# Mutating a minibinder against NapD

The target was the chaperone NapD from Pseudomonadota.

Target sequence: MNYSGVLVSAFPGRYDEMLRELDTIEGVEVHQQDPDHNRCIIVIEAPDVTAEVDLFKAVSTLSGVADAALVVHNFEDDAVVCSSNT

Starting minibinder: SNAEEKERKGFRFKPNAQPIFFSVKDMSDASTIKLTKIIASMVLDLMSEGGDATRTRRITLGDRRYELTIRQRPREDAKGPYYEYLIALVRLN

All structures and binding effects described here were predicted by computer, and none was measured.

## Round 1: E7V and R12K

The binder's Glu7, in the first helix, and Arg12, in the following loop, had no lasting contact with NapD. Our model suggested that E7V with R12K enhanced recognition of the target, and both mutations were carried forward.

Val7 nestled against NapD's Val49, His73 and Phe75. Lys12 lay against the target's Phe56, formed a salt bridge with Asp67 and hydrogen-bonded to Leu70, backbone to backbone. The binder shifted, bringing its Glu4, Phe13 and Lys14 into contact while Asp45 and Met47 lost interactions. Valine plausibly suited that largely nonpolar patch better than glutamate, though the credit belongs to the pair.

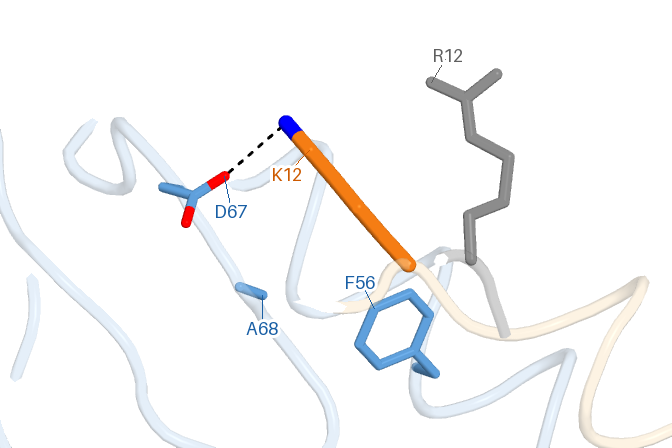
R12K near NapD's Phe56, Asp67 and Ala68, with the old side chain in gray, the new one in orange and target residues in blue. These views use one predicted model apiece and draw its polar contacts as dashes; the description keeps to bonds found in a majority of the models.

## Round 2: K12R and S23Q

K12R restored arginine where lysine had engaged NapD's Phe56, Asp67 and Leu70. S23Q replaced a loop serine that hydrogen-bonded to the target backbone at Phe75, Glu76 and Asp78. The variant showed sharply reduced predicted binding relative to the best design so far and was dropped.

Arg12 found no stable partner, and contacts from the first helix fell away as the binder moved. Gln23 still reached NapD's backbone, at Phe75 and Asp77. Arginine had also been idle in the starting design, which suggests a preference for lysine, but S23Q may have shared the blame.

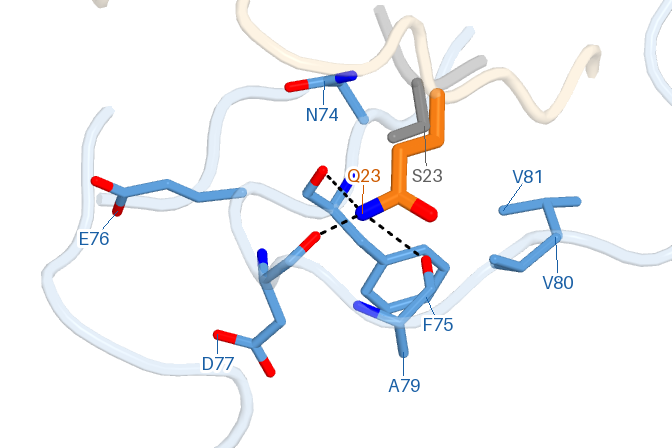
S23Q beside NapD's Asn74, Phe75, Glu76 and Asp77.

## Round 3: S48N

Ser48, in the binder's second helix, hydrogen-bonded to NapD's Arg39. The computed call for S48N was that binding went up, making this the best design so far.

Asn48 kept that bond and added one to the target's Asp34, while the binder's Leu44 traded contact with Arg39 for Asp34. Asparagine's amide reaches farther than serine's hydroxyl and has separate donor and acceptor groups, which probably let it serve acidic and basic neighbors together.

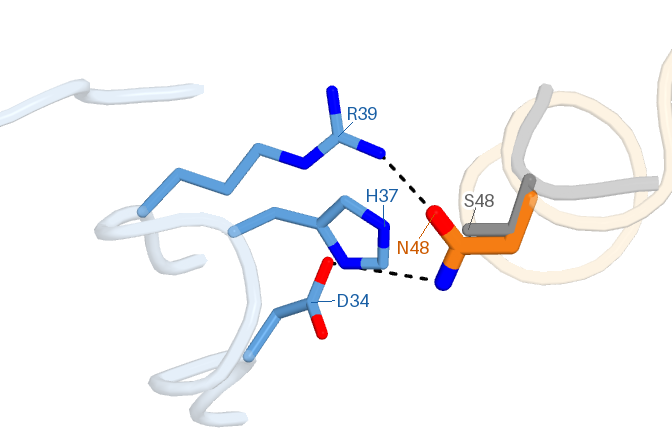
S48N with NapD's Asp34, His37 and Arg39.

## Round 4: R8Q and V24W

Arg8, in the binder's first helix, hydrogen-bonded to NapD's Ser84, while the binder's loop residue Val24 had no consistent partner. Carrying R8Q and V24W, the binder was predicted to be much weaker than the best design so far, and neither was kept.

Gln8 lost the hydrogen bond, and Trp24 only grazed the target's Phe75. The binder shifted, losing contacts at Ala3 and Val7. A shorter reach at position 8, poorly accommodated bulk at 24, or both may have unsettled the first helix.

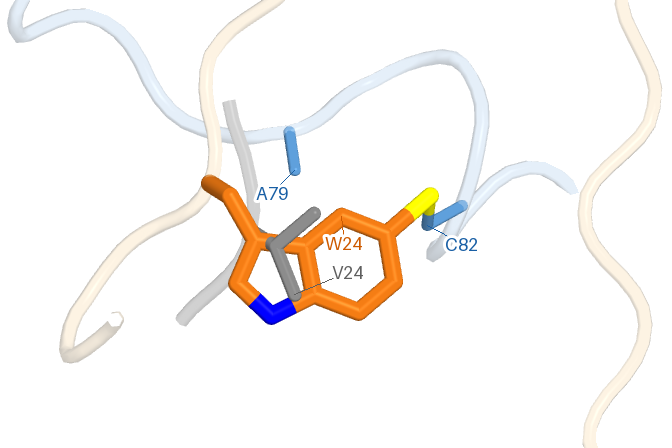
V24W near NapD's Ala79 and Cys82.

## Round 5: I33K

Ile33, in the binder's second helix, rested against NapD's Tyr3 and Val43. Modelling suggested that I33K enhanced recognition of the target, so it joined the design.

Lys33 gave up Val43 but stayed against Tyr3 and formed a salt bridge with the target's Glu29. Lysine likely fitted this mixed surface because its hydrocarbon stem can lie along an aromatic ring while its charged tip reaches an acid.

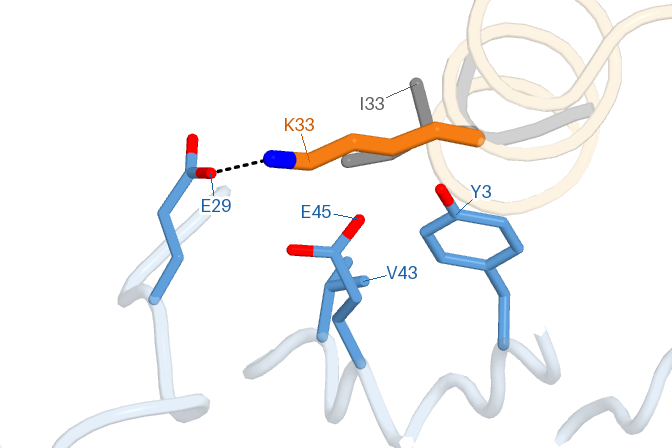
I33K among NapD's Tyr3, Glu29, Val43 and Glu45.

## Round 6: K14T

The binder's loop residue Lys14 touched NapD's Leu7 and Ala69. The K14T variant showed essentially unchanged predicted binding, and the best design so far kept its lysine.

The shorter Thr14 merely brushed Ala69, and the binder's Lys25 moved from the target's Asp78 to Ala79. The packing supplied by Lys14 apparently contributed little.

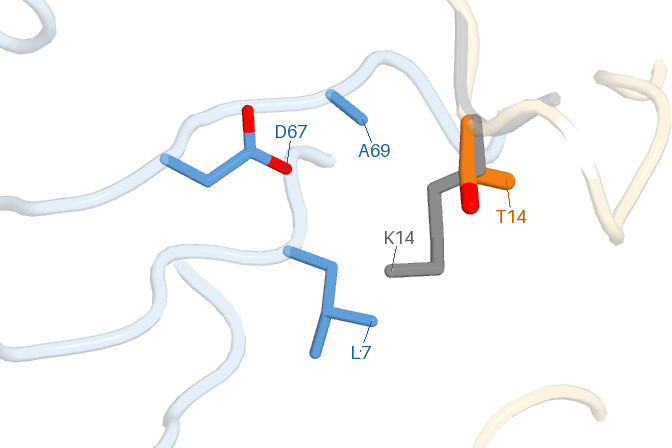
K14T near NapD's Leu7, Asp67 and Ala69.

## Round 7: A3F and T36W

Ala3, in the binder's first helix, touched NapD's Phe75, and Thr36, in the second, sat against the target's Tyr3 and Ser4. For A3F with T36W, the prediction was that binding went far down. Both were discarded.

The variant could not be placed reliably on NapD, leaving no new contacts to interpret. Large aromatic rings may have crowded sites suited to small residues, although either mutation could have been responsible.

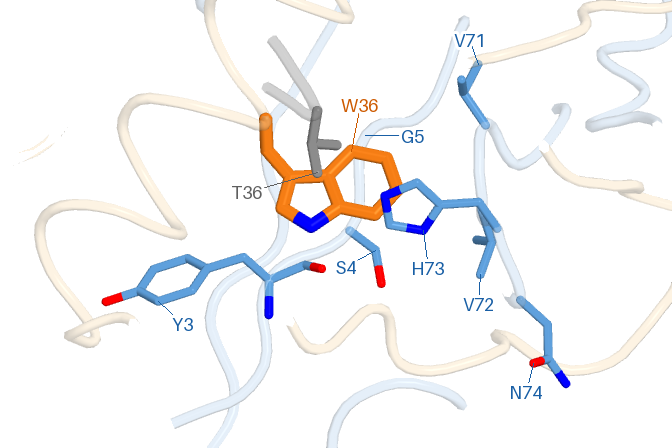
T36W with NapD's Tyr3, Ser4, Val72 and Asn74.

## Round 8: K6W and P19Y

Lys6, in the binder's first helix, skimmed NapD's Val49, Thr50 and Val53. Pro19, just before the binder's first strand, leaned on the target's Leu70 and Val71. With K6W and P19Y, the binder was expected to be weaker than the best design so far, and the pair was set aside.

Trp6 spread across NapD's Val49, Glu52, Val53, Phe56, Leu70 and His73, while Tyr19 retained only Leu70. The binder moved, gaining some contacts near the target's tail but losing others at its own Glu4 and Val7. Tryptophan may have won its broad footprint by displacing its neighbors, or losing proline may have been the costlier change.

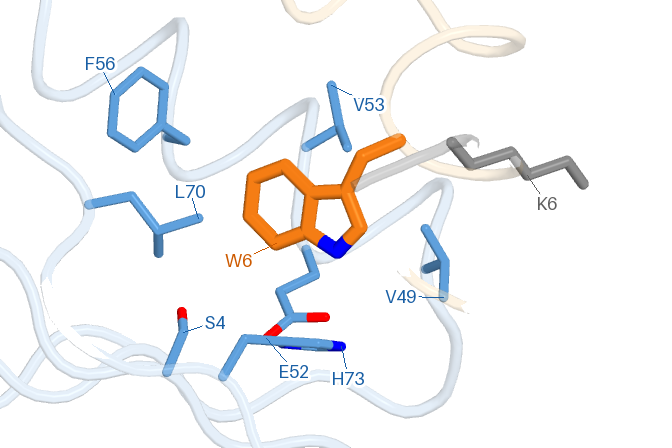
K6W among NapD's Val49, Glu52, Val53, Phe56, Leu70 and His73.

## Round 9: L44D

Leu44, in the binder's second helix, fitted against NapD's Gln32, Asp34 and Ile41. Our model suggested that L44D severely hindered recognition of the target, so leucine stayed.

No trustworthy bound arrangement emerged. Aspartate would remove nonpolar contact with Ile41 and put a negative charge near Asp34, a likely explanation for so large a loss from one mutation.

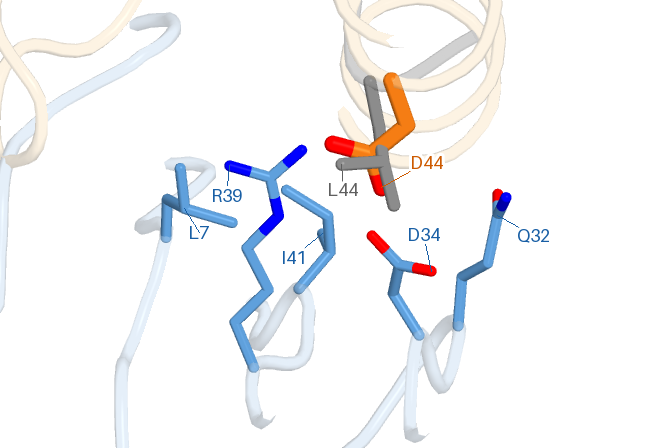
L44D, with the variant overlaid on the earlier design's pose, near NapD's Gln32, Asp34, Arg39 and Ile41.

## Round 10: T36F

This round changed only Thr36, the second-helix residue against NapD's Tyr3 and Ser4. The T36F variant showed greatly reduced binding in the prediction and was not retained.

Phe36 reached the target's Tyr3, Val72, His73, Asn74 and Ala79. The binder shifted and picked up contacts with NapD's tail, but its Phe13 and Lys14 came away from Leu70, Leu7 and Ala69 on the target. The ring probably fitted only by pushing the binder out of position, consistent with the earlier variant containing T36W.

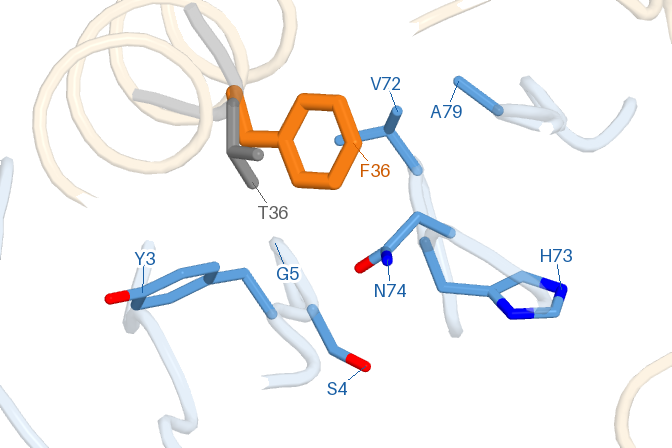
T36F with NapD's Tyr3, Ser4, Val72, His73, Asn74 and Ala79.

## Round 11: A3L and I39E

The binder's Ala3 met NapD's Phe75, and its second-helix residue Ile39 lay against the target's Val72. The computed call for A3L with I39E was that binding fell steeply, and neither went forward.

The modelled complex was too uncertain to assign contacts. Burying glutamate's charge against valine would be costly, which makes I39E a reasonable suspect, but the larger leucine at position 3 could also have interfered.

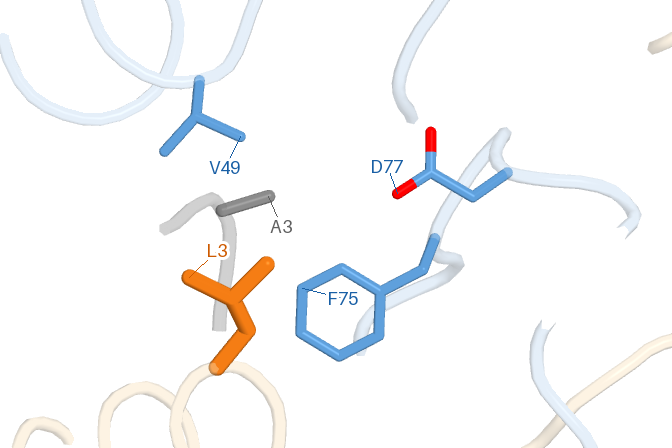
A3L, with the variant overlaid on the earlier design's pose, near NapD's Val49, Phe75 and Asp77.

## Round 12: K14R and I87M

The binder's Lys14 touched NapD's Leu7 and Ala69, whereas Ile87, in its fourth strand, had no regular contact with the target. Carrying K14R and I87M, the binder was predicted to be stronger than the best design so far and took its place.

Arg14 touched only Ala69, and Met87 stayed off the interface. Elsewhere, the binder's Lys6 gained a hydrogen bond to NapD's Thr50, while its Pro19 and Lys25 lost some packing. These contacts do not clearly explain the gain or show which mutation produced it.

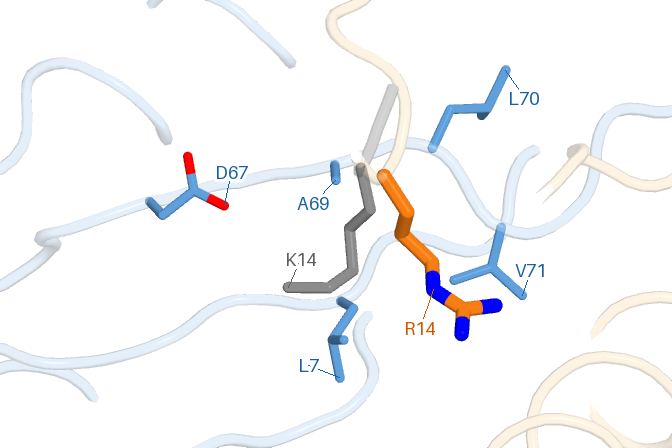
K14R near NapD's Leu7, Asp67, Ala69 and Leu70.

## Round 13: I20Y and F22S

Ile20 and Phe22, in the binder's first strand, paired with NapD's backbone at Val71, His73 and Phe75, and both pressed against its Val72. Modelling suggested that I20Y with F22S strongly hindered recognition, and the pair was rejected.

Neither new residue held on to the target, and the first helix lost contacts as the binder moved. Although the hydrogen bonds had come from the backbone, the pairing probably depended on well-fitting hydrophobic side chains to hold it in place.

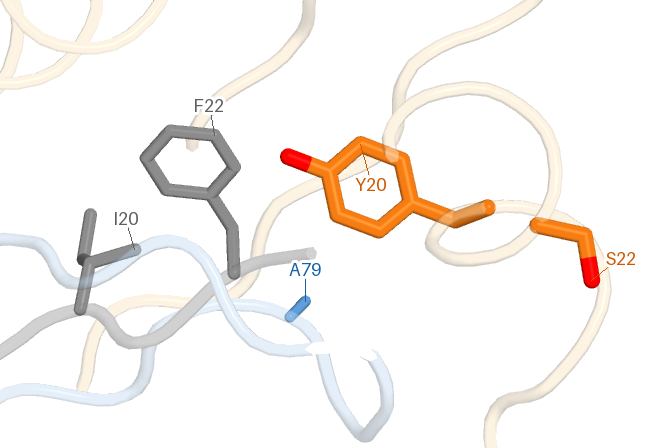
I20Y and F22S, with the old binder overlaid on the new pose, near NapD's Ala79.

## Round 14: P19I

In the best design so far, the binder's loop residue Pro19 made only glancing contact with NapD's Leu70, Val71 and Cys82. The P19I variant showed much lower predicted binding, so proline remained.

Ile19 settled against Leu70, but the binder's Lys12 lost its hold on the target's Phe56, Asp67 and Leu70. Proline restricts the backbone and may have shaped the loop that presented Lys12. The earlier loss with the pair containing P19Y fits that reading.

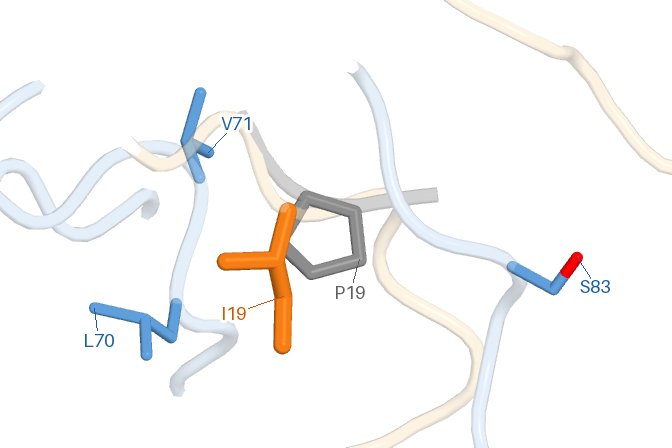
P19I beside NapD's Leu70, Val71 and Ser83.

## Round 15: A3D and F11V

The binder's Ala3 touched NapD's Phe75, while its loop residue Phe11 sat among the target's Ser4, Glu52, Val53, Phe56 and Leu70. For A3D with F11V, the model's call was that binding went down, and both were left behind.

Neither Asp3 nor Val11 kept a stable contact, and the binder shifted, losing interactions at Glu4 and Lys6. Valine was probably too small to fill phenylalanine's place, and aspartate a poor partner for an aromatic ring, but their effects could not be separated.

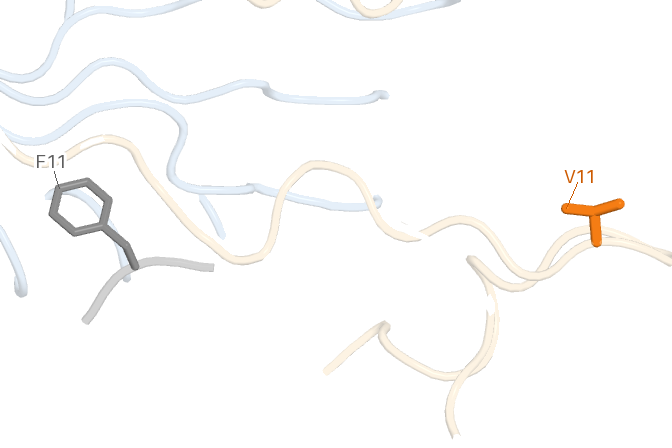
F11V, with the old binder overlaid on the new pose and no NapD residue close enough to draw.

## Round 16: I20W and F22H

These mutations again replaced the binder's Ile20 and Phe22, which ran along NapD's strand from Val71 to Phe75. Carrying I20W and F22H, the binder was expected to be far weaker than the best design so far, and neither was adopted.

Both positions disengaged. The repositioned binder gained a contact between its Thr36 and the target's Val72 but lost packing along the first helix. As in round 13, a bulkier residue at 20 together with a more polar one at 22 seemed incompatible with the strand pairing.

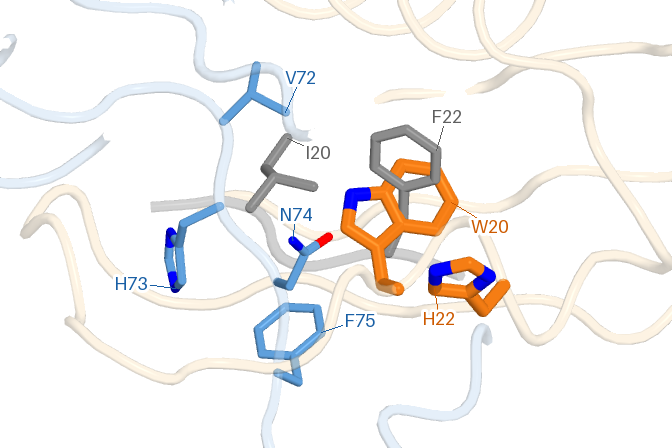
I20W and F22H, with the old binder overlaid on the new pose, beside NapD's Val72, His73, Asn74 and Phe75.

## The design with E7V, R12K, K14R, I33K, S48N and I87M

The best design overall was the round 12 variant. Its predicted binding ranked far above the starting design's, and its interface was modelled with confidence.

Final sequence: SNAEEKVRKGFKFRPNAQPIFFSVKDMSDASTKKLTKIIASMVLDLMNEGGDATRTRRITLGDRRYELTIRQRPREDAKGPYYEYLMALVRLN

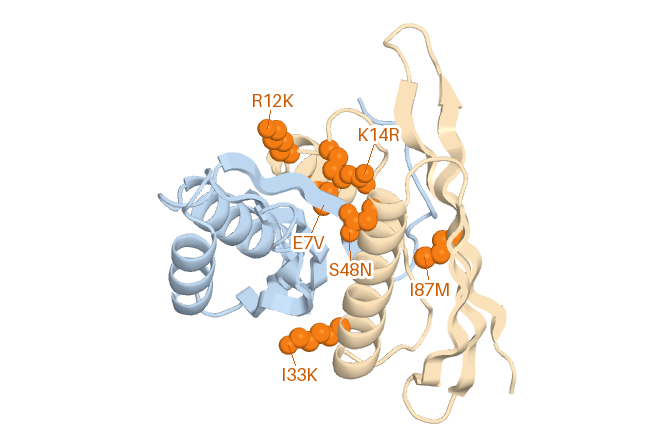
The whole final complex, with NapD in pale blue, the binder in pale orange and side chains that differ from the start as orange spheres.

## What NapD wants from a binder

The predictions favored a binder strand at positions 20 to 22 paired with NapD's Val71 to Phe75, with hydrophobic Ile20 and Phe22 and a proline just before them. Earlier in the binder chain, they favored aromatic Phe11 against the target's Phe56 and Leu70, along with the combination of a small nonpolar Val7 and a Lys12 that reached NapD's Asp67.

Along the second helix, the preferred binder had a compact Thr36 and nonpolar Ile39 and Leu44, flanked by polar partners for the target: Lys33 and Lys37 for its Glu29, and Asn48 for its Asp34 and Arg39. Position 14 was more forgiving.

Single mutations argued against an aromatic ring at binder position 36, an acid at 44 and replacing Pro19. Paired mutations cautioned, less specifically, against enlarging Ala3, shrinking Phe11, charging Ile39 or altering Ile20 and Phe22. Larger side chains sometimes touched more of NapD, but predicted binding still fell in those variants, which gave up established contacts elsewhere.